The target is an isochorismatase-like domain-containing protein from Actinomycetota.

Target sequence: MSTQQSALLVVDVQQGNTGEAWQRDAVIGRIRGLIDQAKSADVPVLWIQHEAGPFTPGSDAWQIAEEVRPADGETVIGKHYLDAFVETPLRKELDALGVKHLVICGAATDACIRSTTARAQIEGYDVTLVSDGHTTDEGPWPLPLPDGTEVPVGAQQMIAFTNFFVADTEYPGSTTKVVPASEVTF

Starting binder sequence: MFMYQKNPTQEQLEFAMSFFERAIKLADKMLSDPNLSDEERAFYKRHRAKVKRYYEHAEKELEELLAQ

Modelled complex:
């Protein structure tokens, strides 16, 4: 069997977008466990950090959550769009590392996680989305139907939807897995 | 949350503000339920306050954009 180089992407686990997130402590705890597992396996860990809107560099909202902060010298990539690849060196960093497999965790499920995961699939990476390693605001959020009727949507619906559709999507030449943190392999 | 992107347009900011207004109204609807537990009430109050801050941030960005 050929050995595949993996990387762990820790996406936007920041004070401003996780403070009111569904099961914040449990999800962040699993992400911490994934970081430790990746480091033990000499698998690169890359942190993505959002820097737009209220996520101004230096602000409290912008700070990576204490539980998962990178050590000095570890790779942190700032971004200004939901998709972590847009106008960032992420692809170049992954190429330099020879990465073919991305394990994705973080926040928010419906935004940066969904956008970044979809992009990774299109770019041809083998993708593992950690099904219980991402979260989003509890909501409810009033999402409109075409007739203007609003459907209140909460975090569990968004998590379930994202996990389902990522698992249901696979492009030629690459694989997709959606598994809980306990089943992740590097 | 969506809408936090580099150099948002006036339309994107207005869309975000409208969405946050509706989210505040939904939170107020939930808070009007006399049968809420103390835990549920505290949650919706915090959520409402967070959404209001999002609205105010978008409003400030729009004011700055229009002043250019």
């Amino acid at each position: 069997m050929s050995t595949q180089q993996s990387a762990l992407l820790v996406v936007d686990v920041q004070q401003g977008n996780t403070g009111e997130a569904w099961q914040r402590d449990a999800v962040i705890g699993r992400i911490r466990g994934l970081i430790d597992q990746a480091k033990s396996a000499d698998v690169p860990v890359l942190w993505i950090q959002h820097e737009a809107g209220p996520f101004t560099p230096g602000s409290d909202a912008w700070q990576i959550a204490e539980e998962v902060r990178p050590a000095d010298g570890e790779t942190v990539i700032g971004k200004h769009y939901l998709d972590a690849f847009v106008e960032t060196p992420l692809r170049k960093e992954l190429d330099a590392l020879g990465v073919k497999h991305l394990v994705i965790c973080g926040a928010a499920t419906d935004a940066c996680i969904r956008s970044t995961t979809a992009r990774a699939q299109i770019e041809g990476y083998d993708v593992t989305l950690v099904s219980d390693g991402h979260t989003t605001d509890e909501g409810p959020w009033p999402l409109p139907l075409p007739d203007g009727t609003e459907v209140p949507v909460g975090a569990q619906q968004m998590i379930a939807f994202t996990n389902f559709f990522v698992a249901d999507t696979e492009y030629p030449g690459s694989t997709t897995k959606v598994v809980p943190a306990s089943e992740v392999t590097f | 949350m969506f809408m936090y992107q580099k150099n948002p347009t006036q339309e994107q900011l207005e869309f975000a503000m409208s969405f946050f207004e509706r989210a505040i109204k939904l939170a107020d609807k939930m808070l009007s339920d006399p049968n809420l537990s103390d835990e549920e009430r505290a949650f919706y109050k915090r959520h409402r306050a967070k959404v209001k801050r999002y609205y105010e941030h978008a409003e400030k960005e729009l004011e700055e954009l229009l002043a250019q």

Every structure and outcome here is a computed prediction, and none rests on a binding measurement.

The first variant carries Y54->M in the binder's second helix, where the tyrosine rests against target W141. The modelled interaction gets stronger. M54 keeps that contact, and binder M1 now also reaches target L143. A flexible methionine may fit beside the indole more easily than a rigid ring does. This variant becomes the parent, the best design so far and the base for further mutations.

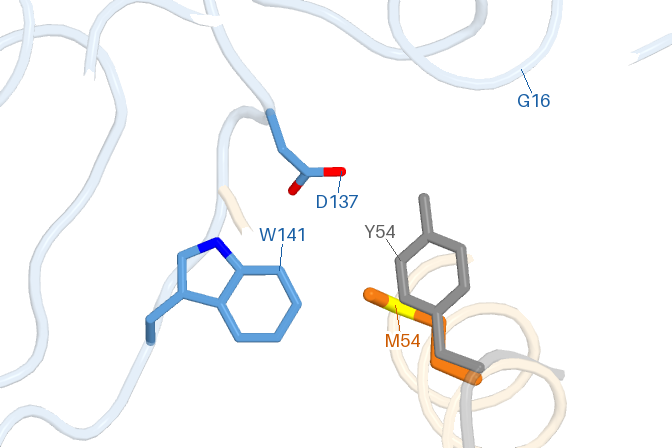
Y54->M near target G16, D137 and W141, with the old side chain in gray, the new one in orange and target residues in blue. These views use one predicted model apiece and draw its polar contacts as dashes; the text counts only contacts that most of the models share.

M1->P replaces the binder's N-terminal residue, which touches target W141, L143 and M158. Predicted binding is essentially unchanged, and the parent stays. Proline retains W141 and M158 but misses L143, suggesting that this last contact adds little.

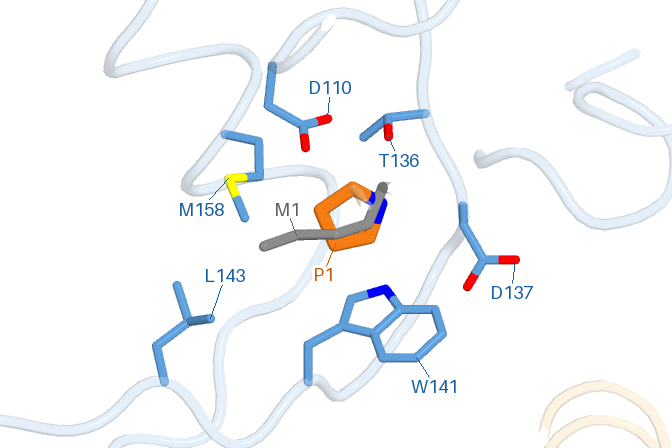
M1->P with target W141, L143 and M158 among the surrounding residues.

The next variant pairs Q5->G with H57->F. Q5, in the binder's N-terminal loop, lies against target Y81 and L82, while H57, in the second helix, covers target G53 and P54. The modelled interaction holds level, so neither mutation is kept. G5 only grazes target A52, G53, H80 and Y81, and F57 sits where the histidine did. Both original side chains seem replaceable, although opposing effects could cancel.

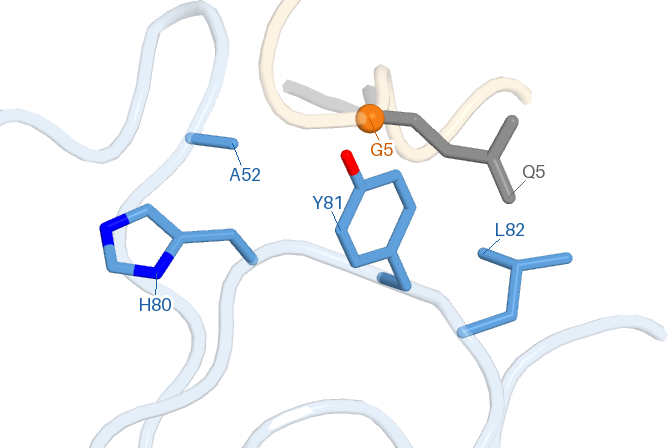
Q5->G beside target A52, H80, Y81 and L82.

F43->V and K50->E both alter the second helix, where F43 contacts target E138 and K50 forms a salt bridge with target D137. Together they make no clear difference to predicted binding, and the parent is retained. V43 still meets E138, while E50 touches target E20 and puts a negative charge close to D137. That looks unfavorable, but removing a phenyl ring from acidic surroundings may compensate.

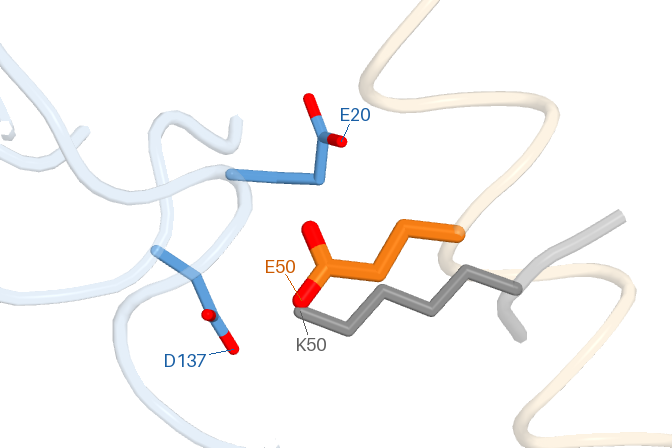
K50->E next to target E20 and D137.

In the first helix, F19->N and L26->N replace residues that lie along a target loop, F19 against W141, P142 and L143, and L26 against P140 and P142. The pair is predicted to impair binding and is dropped. N19 has no lasting contact with the target, and N26 keeps only P142. Binder R22 gains a hydrogen bond to the target P142 backbone, but small polar side chains probably cover this nonpolar stretch poorly. The cost cannot be divided between the mutations.

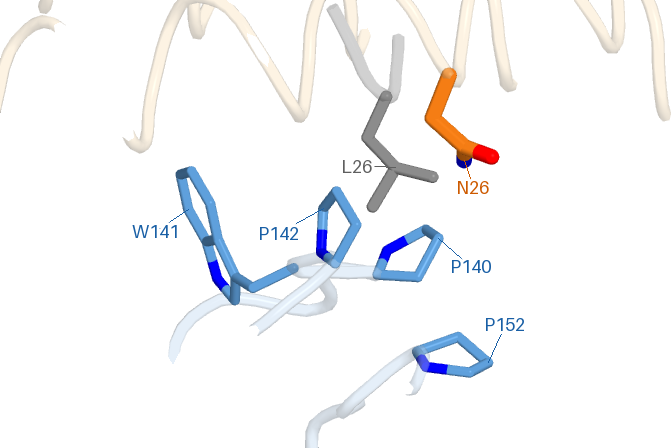
L26->N alongside target P140, W141, P142 and P152.

H57->W enlarges the binder ring that lies over target G53 and P54. The modelled interaction is about as strong as before, and the parent stands. Tryptophan touches the same residues, so this patch appears to accept a larger ring without rewarding it.

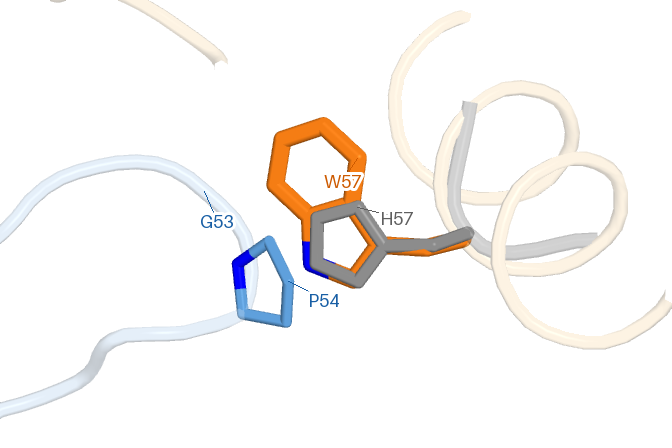
H57->W over target G53 and P54.

R22->F changes the first-helix arginine that forms a salt bridge with target E150. Predicted binding is greatly diminished, and the mutation is discarded. The binder can no longer be placed reliably on the target, so its new contacts cannot be read. Phenylalanine cannot pair with a carboxylate, which makes the missing salt bridge a plausible cause.

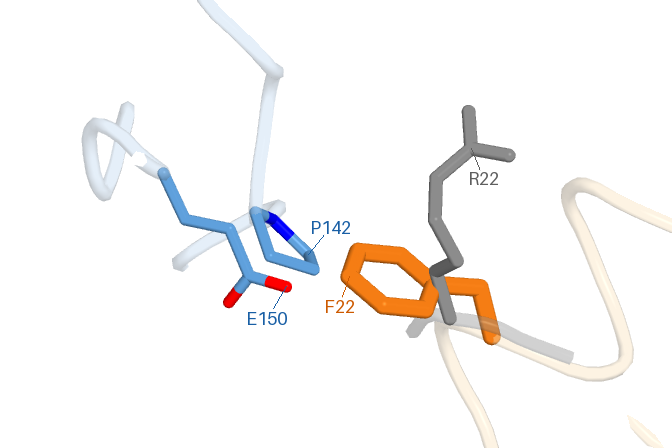
R22->F near target P142 and E150.

With Q5->V, the mutation falls on the loop glutamine that touches target Y81 and L82. The modelled interaction gets weaker, so Q5 remains. Valine only brushes target A52 and G53, and its neighbors shift: binder Y4 trades target G53 and P54 for H50 and L82, and binder M3 meets P54. Since glycine was tolerated here alongside F57, the problem may be the strain that a beta-branched residue puts on the loop.

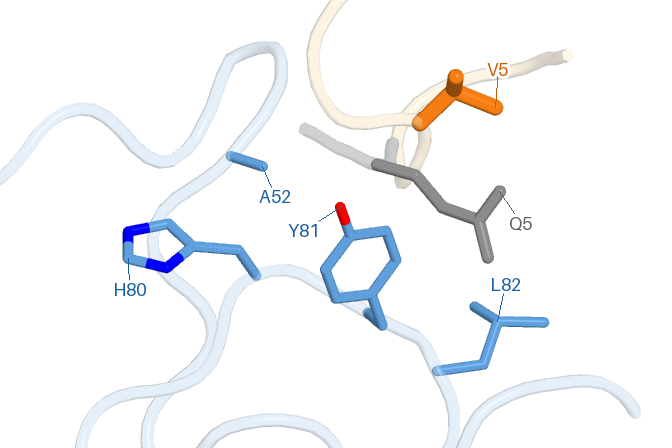
Q5->V with target A52, H80, Y81 and L82.

M1->F and M54->K replace two binder methionines that both contact target W141, with M1 also reaching L143 and M158. This variant is predicted to impair binding and is set aside. F1 and K54 each touch only W141, and the N-terminal loop shifts, with binder Q5 leaving target Y81. A charge may be unwelcome in the nonpolar cluster around the indole, or the phenyl ring may fit poorly, but neither mutation is isolated.

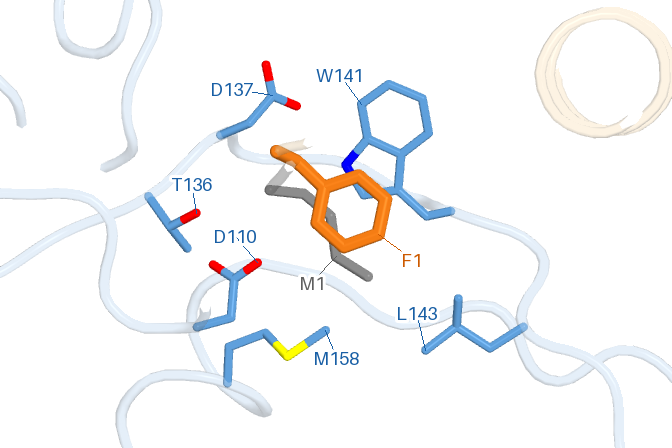
M1->F among target residues including W141, L143 and M158.

F43->K swaps the second-helix phenylalanine that rests against target E138. The modelled interaction gets much stronger, and this variant becomes the parent. K43 itself makes only glancing contact with E138, but binder L26 gains target W141 and P152, and binder K50 settles against target D137. A positive charge probably suits the acidic D137 and E138 better than a phenyl ring does, though no direct salt bridge from K43 appears.

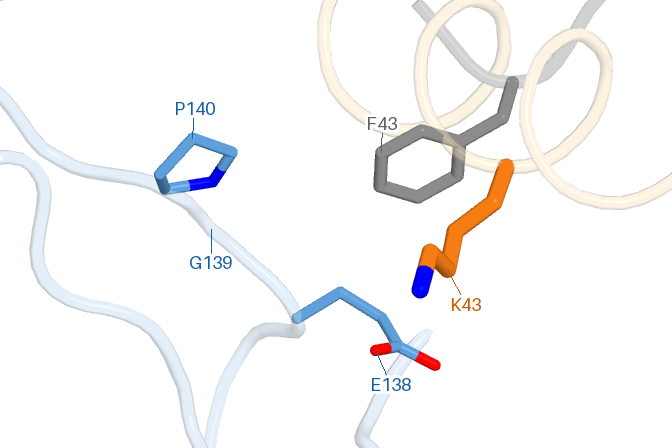
F43->K beside target E138, G139 and P140.

H57->W returns on the parent carrying K43, again replacing the histidine over target G53 and P54. Predicted binding hardly moves, and the mutation is not adopted. W57 keeps the same partners, while binder Q5 picks up target L82. The extra ring surface alone seems to offer little.

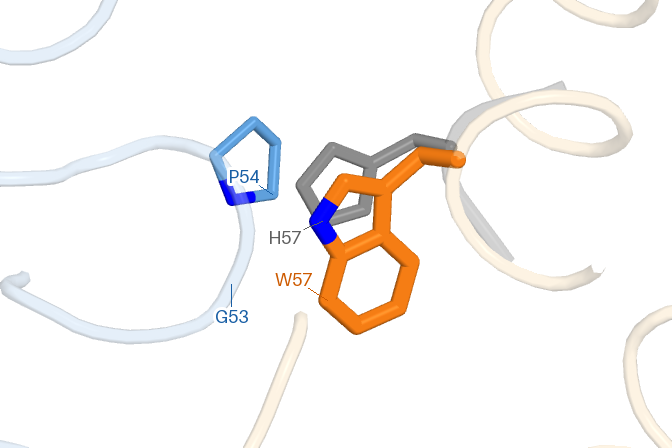
H57->W against target G53 and P54.

K45->E reverses the charge of a second-helix residue that has no persistent contact with the target. The modelled interaction is unaffected, leaving the parent in place. E45 also stays clear of the target, which likely explains why charge matters so little at this position.

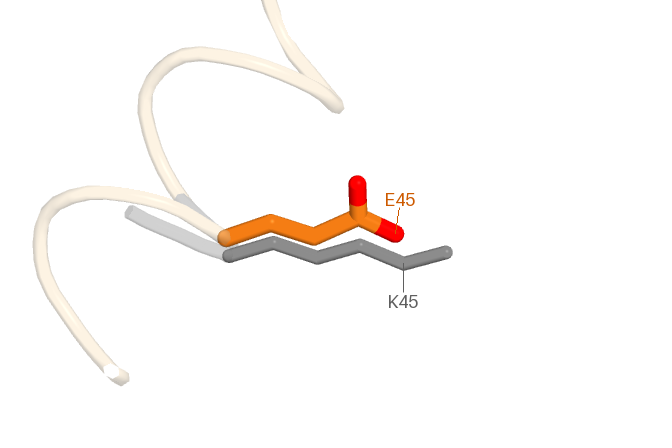
K45->E, with no target residue close enough to be drawn.

Q5->L is combined with H57->W, changing the binder's contact with target Y81 and its ring over target G53 and P54. The pair is predicted to boost binding, and both mutations pass into the new parent. W57 keeps the histidine's contacts, and L5 only skims target A52 and G53. The loop rearranges: binder Y4 gains a hydrogen bond to target N17 and contact with L82, binder M3 meets target P54, and binder K6 gives up its backbone hydrogen bond with target H80 and a salt bridge with E87. Because W57 alone was neutral, the gain probably comes from L5 or the combination. Leucine, which lacks valine's beta branch, may let the loop seat Y4 better.

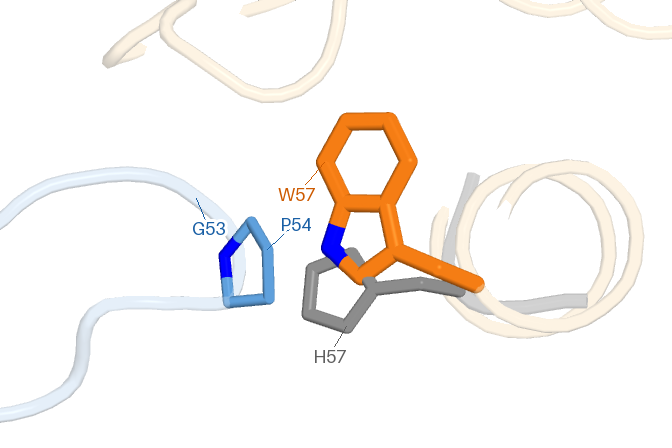
H57->W above target G53 and P54.

R46->A and V51->F come together in the second helix, where R46 lightly touches target E20 and V51 sits against target W141. Predicted binding falls sharply, and the parent is kept. A46 remains at the fringe of E20 and F51 still contacts W141, but binder F20 and A23 both lose that tryptophan. The bulky ring may crowd the space between the helices that holds W141, although removing a positive charge near E20 could also contribute.

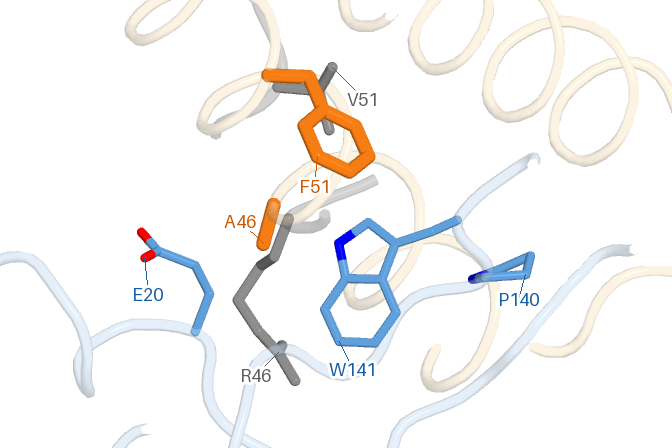
V51->F and R46->A near target E20, P140 and W141.

F19->I alters the first-helix ring that spans target W141, P142 and L143. The modelled interaction weakens, so F19 stays. Isoleucine touches L143 and P144 but no longer W141 or P142, and binder L26 loses target P142 and P152. Being nonpolar is apparently not enough here, and the reach and flat face of the ring may matter.

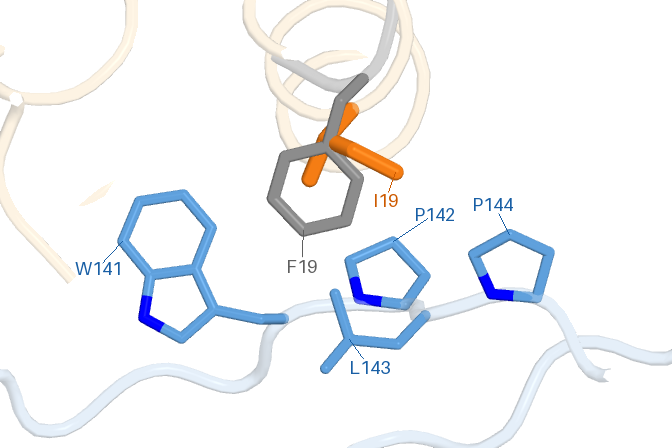
F19->I along target W141, P142, L143 and P144.

Another variant joins Y4->D to F19->L. Binder Y4 hydrogen bonds to target N17, makes a backbone hydrogen bond with H50 and nestles among these residues, F55, L82, A111 and C112, while binder F19 covers target W141 through L143. The combination is predicted to diminish binding and is not carried forward. D4 keeps the backbone bond and contact with H50 and L82 but loses the rest, whereas L19 retains the phenylalanine's partners. The contacts point toward the vacated tyrosine pocket, though L19 may share the cost.

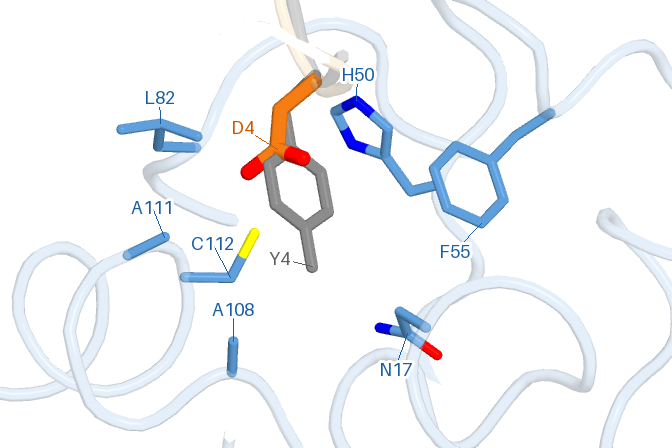
Y4->D among target N17, H50, F55, L82, A108, A111 and C112.

R22->Y exchanges the binder arginine paired with target E150 for a polar aromatic residue. The modelled interaction gets far weaker, and R22 is retained. Tyrosine makes only faint contact with target P142 and E150. Its hydroxyl does not seem to substitute for a charge, and together with the phenylalanine result this suggests that the salt bridge is an important anchor.

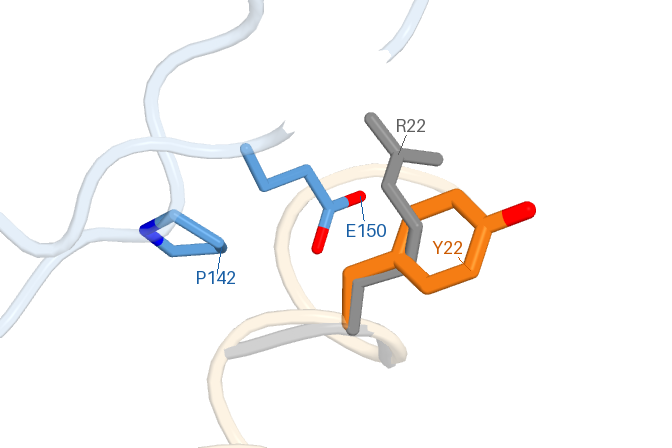
R22->Y by target P142 and E150.

H47->Y changes a second-helix residue that touches target G139 and W141 and hydrogen bonds to the P140 backbone. It is predicted to impair binding, so the parent stands. Y47 preserves these interactions and adds contact with P140, while binder L26 loses target P152. The longer side chain may nudge the target loop, but the contacts do not clearly explain the result.

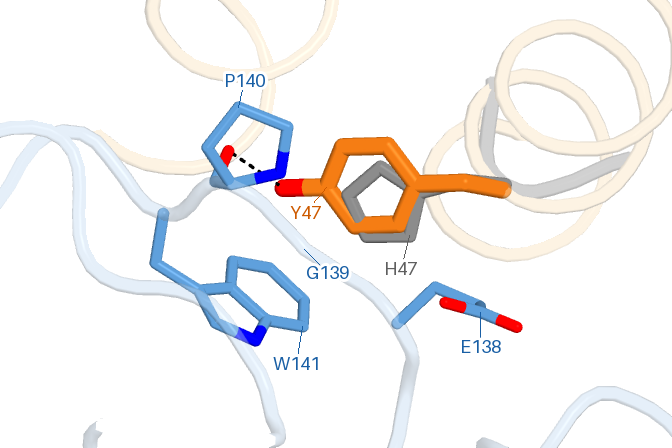
H47->Y beside target E138, G139, P140 and W141.

The best design overall carries Q5->L, F43->K, Y54->M and H57->W. Its interface is modelled with confidence, and it is predicted to bind far more strongly than the starting binder.

Final binder sequence: MFMYLKNPTQEQLEFAMSFFERAIKLADKMLSDPNLSDEERAKYKRHRAKVKRMYEWAEKELEELLAQ

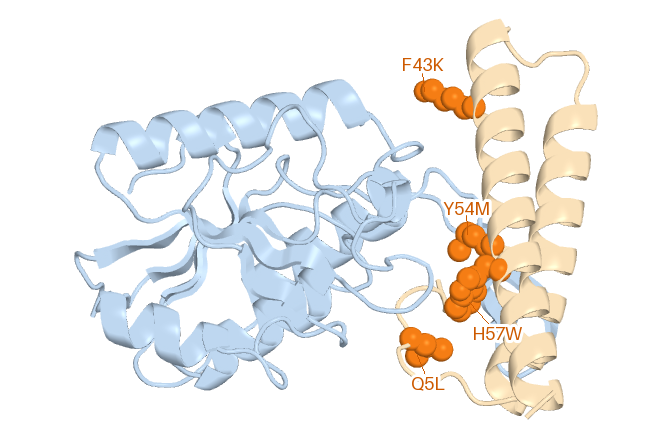
The final complex, with the target in pale blue, the binder in pale orange and the side chains that differ from the start as orange spheres.

The predictions favor a binder that wraps the target's P140 to L143 loop in a close-fitting, largely nonpolar cradle. Binder M1, F19, F20, A23, H47, V51 and M54 surround target W141, while L26 and Y44 cover neighboring prolines. Phenylalanine is preferred at 19, histidine over tyrosine at 47, and methionine over tyrosine at 54. Variants with paired mutations also argue, less directly, against small polar residues at 19 and 26, bulk at 51 and lysine at 54.

Around this core, the predictions favor positive charges facing the target's acids. Binder R22 pairs with E150, and aromatic replacements there are especially costly. Lysine at 43, near target E138, gives the largest predicted gain. Binder K50 and R53 bridge to target D137 and E20, although the need for those bridges is not established.

The binder's N-terminal loop supplies another anchor, with Y4 in the pocket lined by target N17, H50, F55, L82, A111 and C112. The models favor keeping that tyrosine, using leucine at 5 together with W57, and avoiding valine at 5. There is more freedom at binder position 1, which accepts proline, at 45, which accepts either charge, and at 57, where different rings can cover target G53 and P54.